Substitutions in a minibinder against a DUF2383 domain-containing protein

The target is a DUF2383 domain-containing protein from Verrucomicrobiota.

Target sequence: MKFANEKNISVLNNLIETCKDGAQGYARAAHEAKDPELARVFSDYATQRHQYIAELQQSVRAVGGDPEKHSSIAGSLHRGWINLKSALSSNEPHAVLAECERGEDAAVQNYRTALTEAELDLTTRALIQRQAAGVKEAHDRIKQLRDSVTYAQK

Starting binder, 90 residues: MMEELLEKAIERAEKRKDEELAAYVYVAKAHYERGDTNQMSQLLSMLYNMLKSEAKSAENSKDEKKKETAKFEFEVIKELYKAFKEEMSQ

In silico complex, binder last:
């Protein structure tokens, strides 16, 4: 019982950090975007990630944790979004979308890894499954935009 | 009025190198410029509650920088949220 709660908290905190990375990345992309359609997409996904953070934090509290004590765990994937600032400086939408896709690919994998944890309670697992589907949809849309005729690399 | 507050908030966050606060305001500005009042309201309400909780939690910290940063972030978002609600009530 005690170890099950600790595992739930660890998984949730890792996803909180994952969602914070995405929220920050999308926020910067929304701010720098010149294309109104991309600015809308980025700002909507940033808000989605804030909603996911709030839900995950509530779940941490529900299982007796404190989401303010830990921001990440060892072994989590934090490789995405690294080159976003450089991509934004290029003023090339394809490059920005490529960095967003890389960040979302890491997020999809982090959610997939979280769902392999056998000791998640049913409520926590259901929440993570729903958020995983939303992150996957965001990933696929970003990838589609990156590869579209409008934004493909020239 | 709201546009000026958003720009001032961004300038203050960037000058302090507060990347998290800057990101919050970037999204708020994007929603506001589109006229997306539902997303703006949802975002500011969530940020208000989150930052209030973080500022309260930070009061128990021995780290003075953490306390000062948490208060600053909450006060900026609180100002934006109040101004937005006043605009919507007109």
């Amino acid at each position: 019982m005690k170890f099950a709660n600790e595992k739930n908290i660890s998984v949730l905190n890792n996803l909180i950090e994952t969602c914070k990375d995405g929220a920050q990345g999308y926020a910067r992309a929304a701010h720098e975007a010149k294309d109104p359609e991309l600015a809308r997409v980025f700002s909507d996904y940033a808000t989605q990630r804030h909603q996911y953070i709030a839900e995950l934090q509530q779940s941490v509290r529900a299982v007796g944790g404190d989401p303010e004590k830990h921001s990440s765990i060892a072994g989590s994937l934090h490789r995405g979004w690294i080159n976003l600032k450089s991509a934004l400086s290029s003023n090339e939408p394809h490059a920005v979308l490529a960095e967003c896709e890389r960040g979302e690919d890491a997020a999809v994998q982090n959610y997939r890894t979280a769902l392999t944890e056998a000791e998640l309670d049913l409520t926590t697992r259901a929440l993570i499954q729903r958020q995983a589907a939303g992150v996957k949809e965001a990933h696929d849309r970003i990838k589609q935009l990156r590869d579209s005729v409008t934004y493909a690399q020239k | 009025m709201m546009e000026e507050l958003l720009e001032k908030a961004i300038e203050r966050a960037e000058k302090r190198k507060d990347e998290e606060l800057a990101a919050y305001v970037y999204v708020a500005k994007a929603h506001y410029e589109r006229g997306d009042t539902n997303q703006m309201s949802q975002l500011l309400s969530m940020l208000y509650n989150m930052l209030k909780s973080e500022a309260k939690s930070a009061e128990n910290s021995k780290d003075e920088k953490k306390k000062e940063t948490a208060k600053f972030e909450f006060e900026v978002i609180k100002e934006l949220y109040k101004a937005f609600k006043e605009e919507m009530s007109q």

Every structure and binding outcome here comes from computation, not from experiment.

Design 1. Problem: What happens to predicted binding with the binder substitutions A23->F/R34->W? Solution: It likely falls sharply. In the starting binder's helix 2, A23 rests against target Q24 and R34 against target R40. The variant cannot be placed reliably on the target. Either large ring might be hard to accommodate, but their effects cannot be separated.

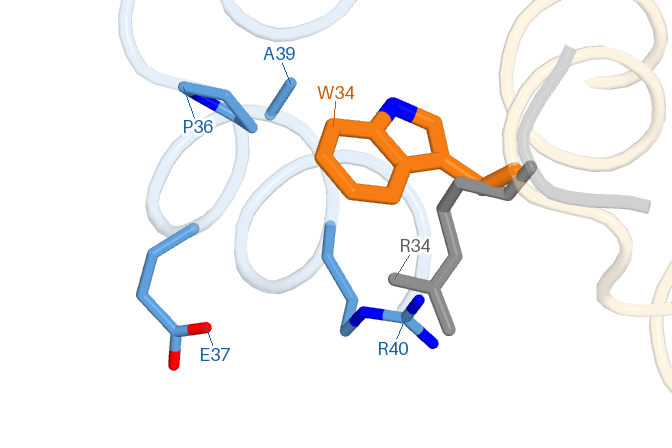
R34->W near target A39 and R40, with the old side chain gray, the new one orange and target residues blue. Only one of the repeated predictions is pictured each time, with dashes for its possible hydrogen bonds; some don't hold up in repeat predictions, and the text doesn't count them.

Design 2. Problem: Is Y26->D/A30->S/Q42->M a gain or a loss for predicted binding? Solution: Seemingly a large loss. Binder Y26, in helix 2, lies against target A27, R28 and H31 and hydrogen-bonds to R28, while binder A30 and Q42 only graze the target. No dependable complex emerges. Losing the broad tyrosine ring is a plausible cause, though untested alone.

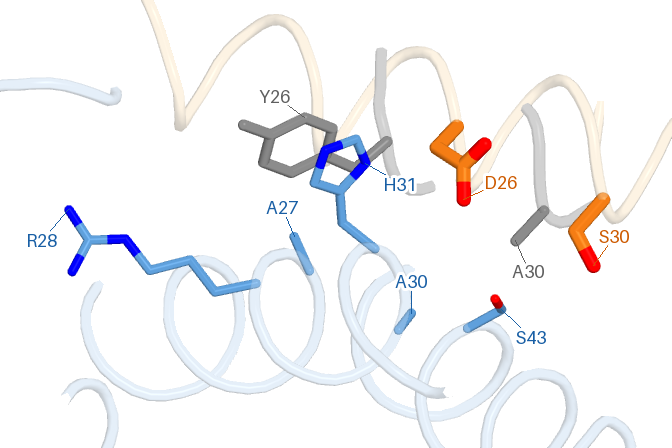
Y26->D and A30->S with target A27, R28, A30, H31 and S43.

Design 3. Problem: Suppose Y26->L/E54->N were present. Would the binder be expected to bind more poorly? Solution: Yes, much more poorly. Binder L26 keeps only target H31 of the tyrosine's partners. N54, in helix 3, gains a hydrogen bond to target R61, and binder E20 and M46 add contacts too. These gains apparently cannot make up for the ring and its hydrogen bond.

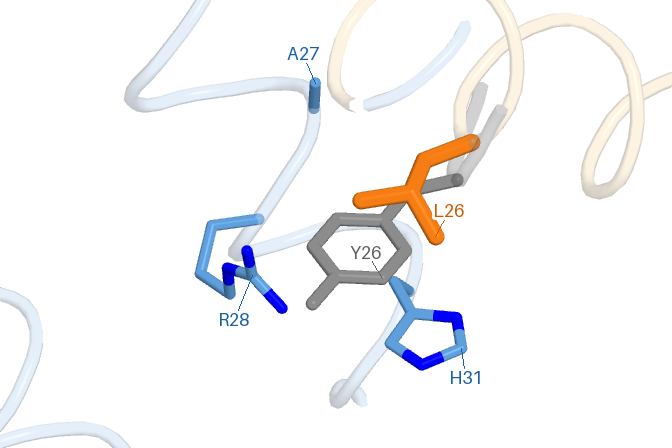
Y26->L with target A27, R28 and H31.

Design 4. Problem: Is E14->G/V27->R/Q39->H predicted to bind worse than the best design so far? Solution: Yes, far worse. Binder V27 nestles among target A27, S43 and A46, Q39 hydrogen-bonds to target D44, and E14 is peripheral. The variant's position is uncertain. A long, charged arginine probably suits the valine's site badly, although glycine could also loosen helix 1 and histidine could lose the hydrogen bond.

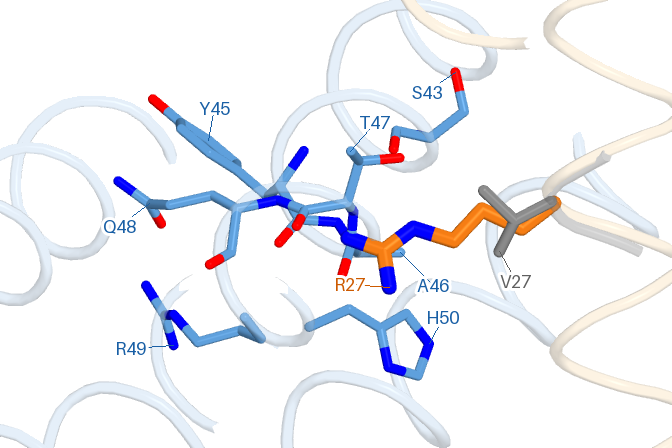
V27->R near target S43, A46, T47 and H50, with the variant laid onto the earlier design's pose.

Design 5. Problem: Characterise the predicted binding outcome of Y26->E/V27->L/E54->P. Solution: Severely impaired binding. The modelling gives no trustworthy arrangement. Glutamate removes the ring that lay against target A27, R28 and H31, leucine enlarges the neighbouring valine, and proline may disrupt binder helix 3. Any of these could be responsible.

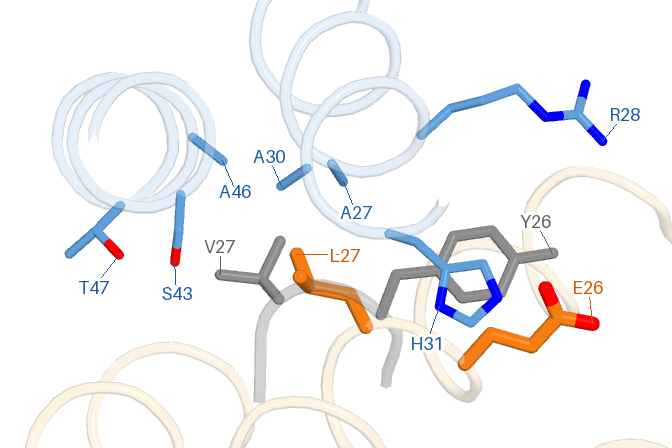
V27->L and Y26->E with target A27, R28, H31, S43 and A46.

Design 6. Problem: Does Q39->E give better predicted affinity than the best design so far? Solution: No, much poorer affinity. Binder Q39, in helix 3, hydrogen-bonds to target D44. E39 makes no lasting contact, and binder V27 loses target S43. Glutamate has nearly glutamine's shape, so the likely trouble is negative charge facing an aspartate, especially with binder D36 already close by.

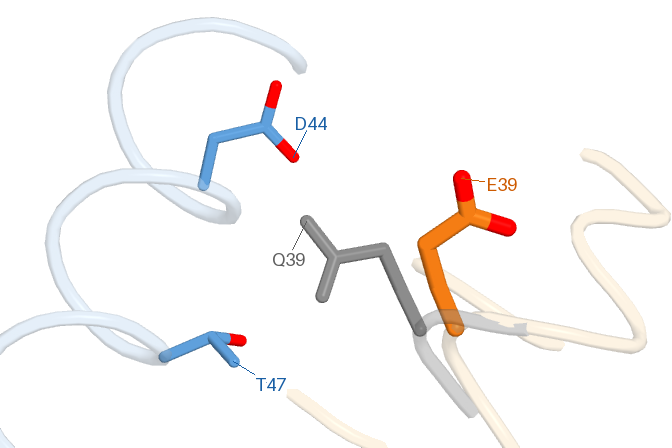
Q39->E with target D44 and T47.

Design 7. Problem: What happens to predicted binding in the V27->I variant? Solution: It likely drops steeply. Binder V27 fits against target A27, S43 and A46, yet with isoleucine the complex cannot be modelled with confidence. Both side chains are nonpolar and branched, which suggests that this site has no room for even an extra carbon. That would also fit the results with arginine and leucine.

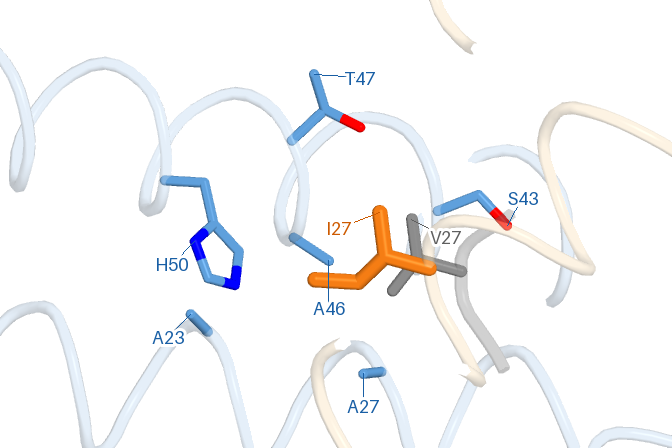
V27->I with target A27, S43, A46 and T47.

Design 8. Problem: Would you expect M40->V/K66->R to be a gain or a loss for binding? Solution: Seemingly a gain, and both substitutions are carried forward. Binder position 40 stays clear of the target before and after. In helix 4, K66 had no lasting partner, whereas R66 forms a salt bridge with target D66 and lies along target E68. Elsewhere, binder E20 pairs with target K20, and binder M46 and M50 meet target A54. Arginine's broad charged tip seems suited to this acidic loop, though V40 could contribute indirectly.

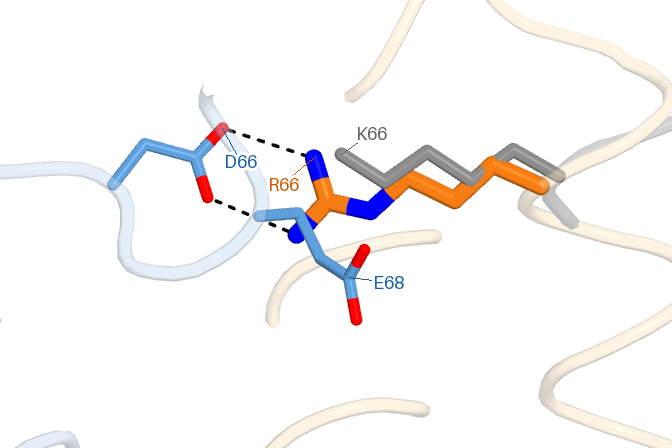
K66->R with target D66 and E68, with the old binder laid onto the new pose.

Design 9. Problem: Suppose M46->F/R66->N were present. Would predicted binding be poorer? Solution: Yes, by a wide margin. Binder M46, in helix 3, lies against target H50, Q51 and A54, and binder R66 pairs with target D66. The variant finds no convincing placement. A rigid ring may crowd the methionine's site, and short, neutral asparagine cannot form the salt bridge.

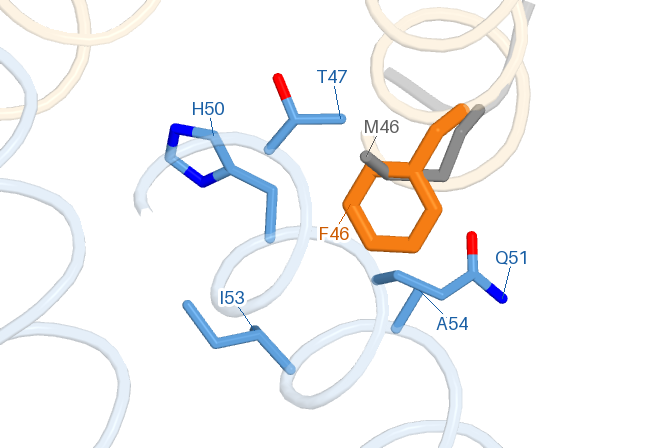
M46->F near target H50, Q51 and A54, with the variant laid onto the earlier design's pose.

Design 10. Problem: Is S57->F predicted to bind worse than the best design so far? Solution: No, it is about equivalent, and it is not kept. Binder S57, in helix 3, hydrogen-bonds to target R61, while F57 leans on target D66 instead. The lost bond and the new contact may roughly cancel.

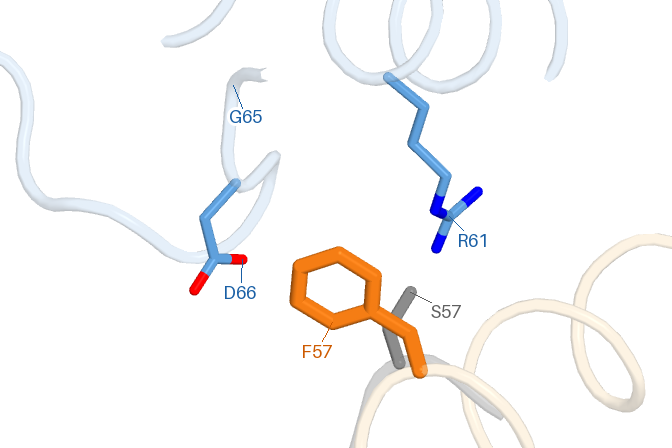
S57->F with target R61, G65 and D66.

Design 11. Problem: How would you characterise predicted binding with E54->R/R66->V? Solution: Greatly impaired. Binder E54 has a salt bridge with target R61 but sits near the like-charged target E68. R54 pairs with E68 instead, while approaching the positive target K20. Binder V66 loses the acidic loop, and the binder's E20 to target K20 and M50 to target A54 contacts vanish. The new salt bridge apparently cannot cover these losses.

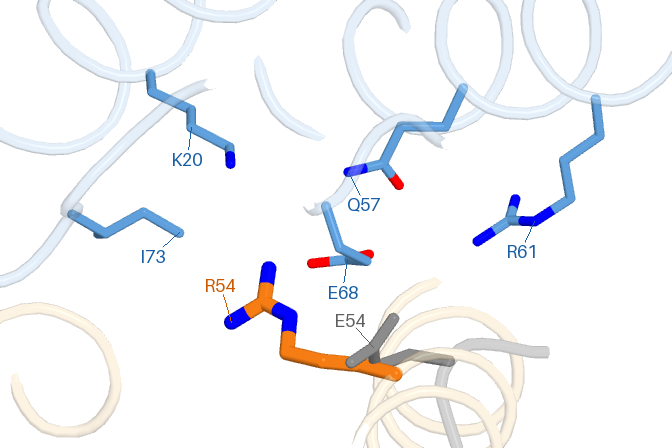
E54->R with target K20, R61 and E68.

Design 12. Problem: Does E20->I/R34->E/L43->A improve predicted affinity over the best design so far? Solution: No, it is far poorer. Binder E20 pairs with target K20, R34 contacts target R40 and hydrogen-bonds to target S43, and L43 rests on target H50. No reliable complex is predicted. The substitutions remove a charge, reverse another and shrink a nonpolar side chain, so the blame cannot be assigned.

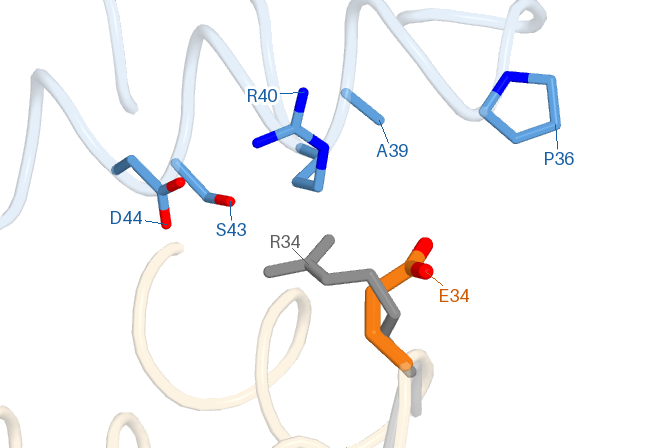
R34->E near target R40, S43 and D44, with the variant laid onto the earlier design's pose.

Design 13. Problem: What happens to predicted binding with E19->K/V27->L/H31->E? Solution: It likely goes down a long way. Binder H31, in helix 2, touches target S43 and hydrogen-bonds to target T47, whereas E19 only brushes target Q24. How the variant sits is unresolved. Leucine may overfill the valine's site, and E31 would bring another acid toward target D44.

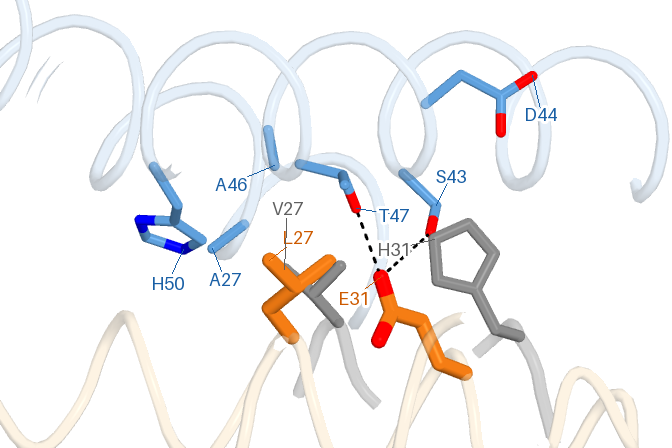
V27->L and H31->E with target A27, S43, D44, A46 and T47.

Design 14. Problem: Is Q39->E/R66->Q a predicted gain or loss for binding? Solution: Seemingly a heavy loss. Binder Q39 now only skims target D44 and T47, and E39 makes no lasting contact. Binder Q66 gives up the salt bridge to target D66 and scarcely reaches E68. The binder's E54 to target R61 and M50 to target A54 contacts also go. Q39->E was costly alone in design 6, so the arginine's share is uncertain.

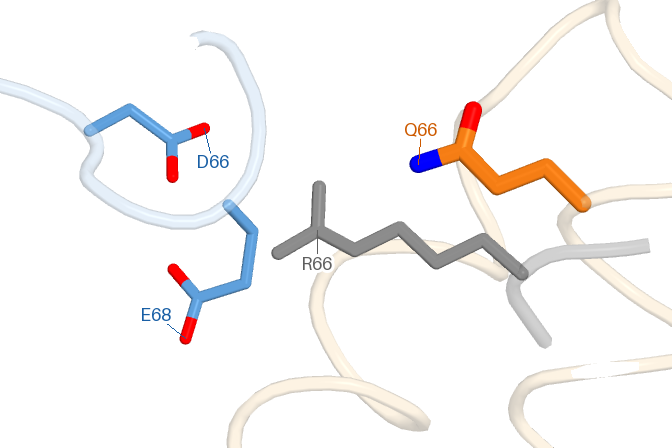
R66->Q with target D66 and E68.

Design 15. Problem: Suppose M46->L/E54->N/S57->F were present in helix 3. Would the binder be expected to bind more poorly? Solution: No, better, and all three are carried forward. Binder L46 keeps target H50 and Q51 but lets go of A54, and binder L43 loses target H50. N54 trades the salt bridge with target R61 for a hydrogen bond, and no longer sets an acid beside target E68. F57 replaces serine's hydrogen bond by spreading over target R61, D66 and P67. Less repulsion and a broader ring contact may explain the gain. Since S57->F was neutral alone and E54->N appeared in the poorer design 3, the credit stays with the combination.

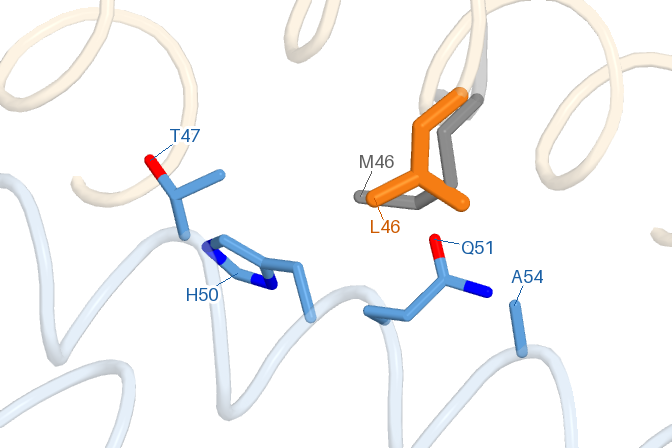
M46->L with target T47, H50, Q51 and A54.

Design 16. Problem: Is E14->K/R34->Y/K67->R predicted to bind worse than the best design so far? Solution: Yes, it is worse. Binder positions 14 and 67 stay off the target before and after. Y34 settles against target P36 and A39, giving up the arginine's contact with target R40 and hydrogen bond to target S43. That exchange is the likeliest cause, though it is not isolated.

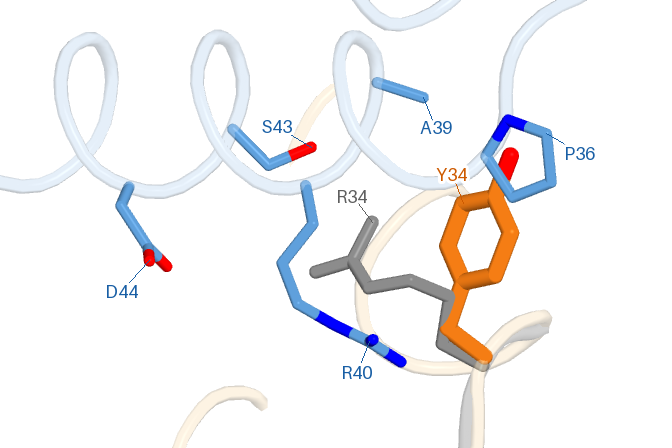
R34->Y with target P36, A39, R40 and S43.

Design 17. Problem: Characterise the predicted binding outcome of E20->D. Solution: Improved binding, and the substitution is kept. In helix 2, binder D20 retains the glutamate's contact and salt bridge with target K20 and adds a hydrogen bond to target Q24. The shorter side chain seems to hold its carboxylate where it can serve both partners.

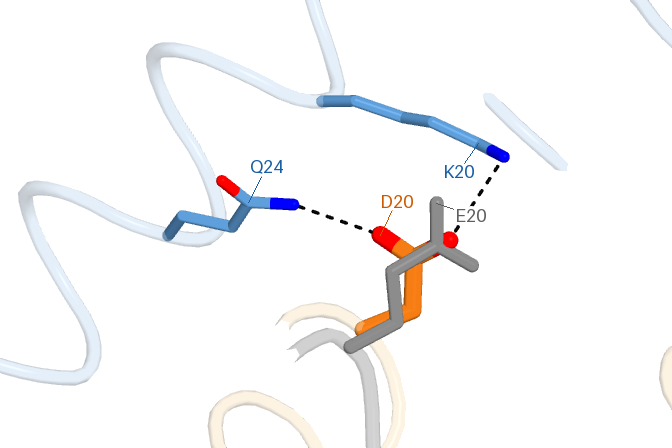
E20->D with target K20 and Q24.

Design 17 is the best overall, carrying E20->D/M40->V/M46->L/E54->N/S57->F/K66->R. Its interface is modelled with confidence, and it is predicted to bind far better than the starting binder.

Final sequence: MMEELLEKAIERAEKRKDEDLAAYVYVAKAHYERGDTNQVSQLLSLLYNMLKSNAKFAENSKDEKRKETAKFEFEVIKELYKAFKEEMSQ

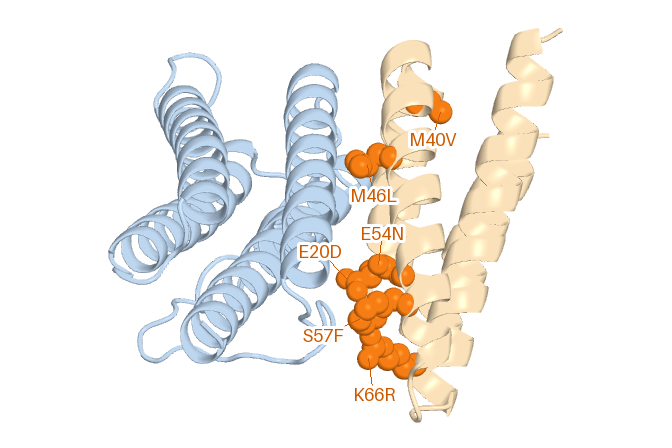
The final complex, with the target pale blue, the binder pale orange and side chains that differ from the start as orange spheres.

Along binder helix 2, the predictions favor a short acid at 20 for target K20 and Q24, and a compact valine at 27 against target A27, S43 and A46. These have the clearest support, from single substitutions. Combined substitutions suggest keeping binder A23 against target Q24, the Y26 ring against target A27 and H31, binder H31 for its hydrogen bonds to target T47 and the S43 backbone, and binder R34 by target R40 and S43.

In binder helix 3, the predictions favor nonpolar side chains along target T47, H50, Q51 and A54, supplied by L43, L46, L47 and M50. Toward target R61 and the loop beyond it, they favor binder N54 as a neutral hydrogen-bonding partner together with the F57 ring, and helix 4's R66 as a long positive partner for target D66 and E68.

The predictions argue most directly against enlarging binder V27 or putting glutamate at binder 39, opposite target D44. With less certainty, they also disfavor replacing binder Y26, R34 or R66, adding a ring at 23 or 46, and placing proline within helix 3.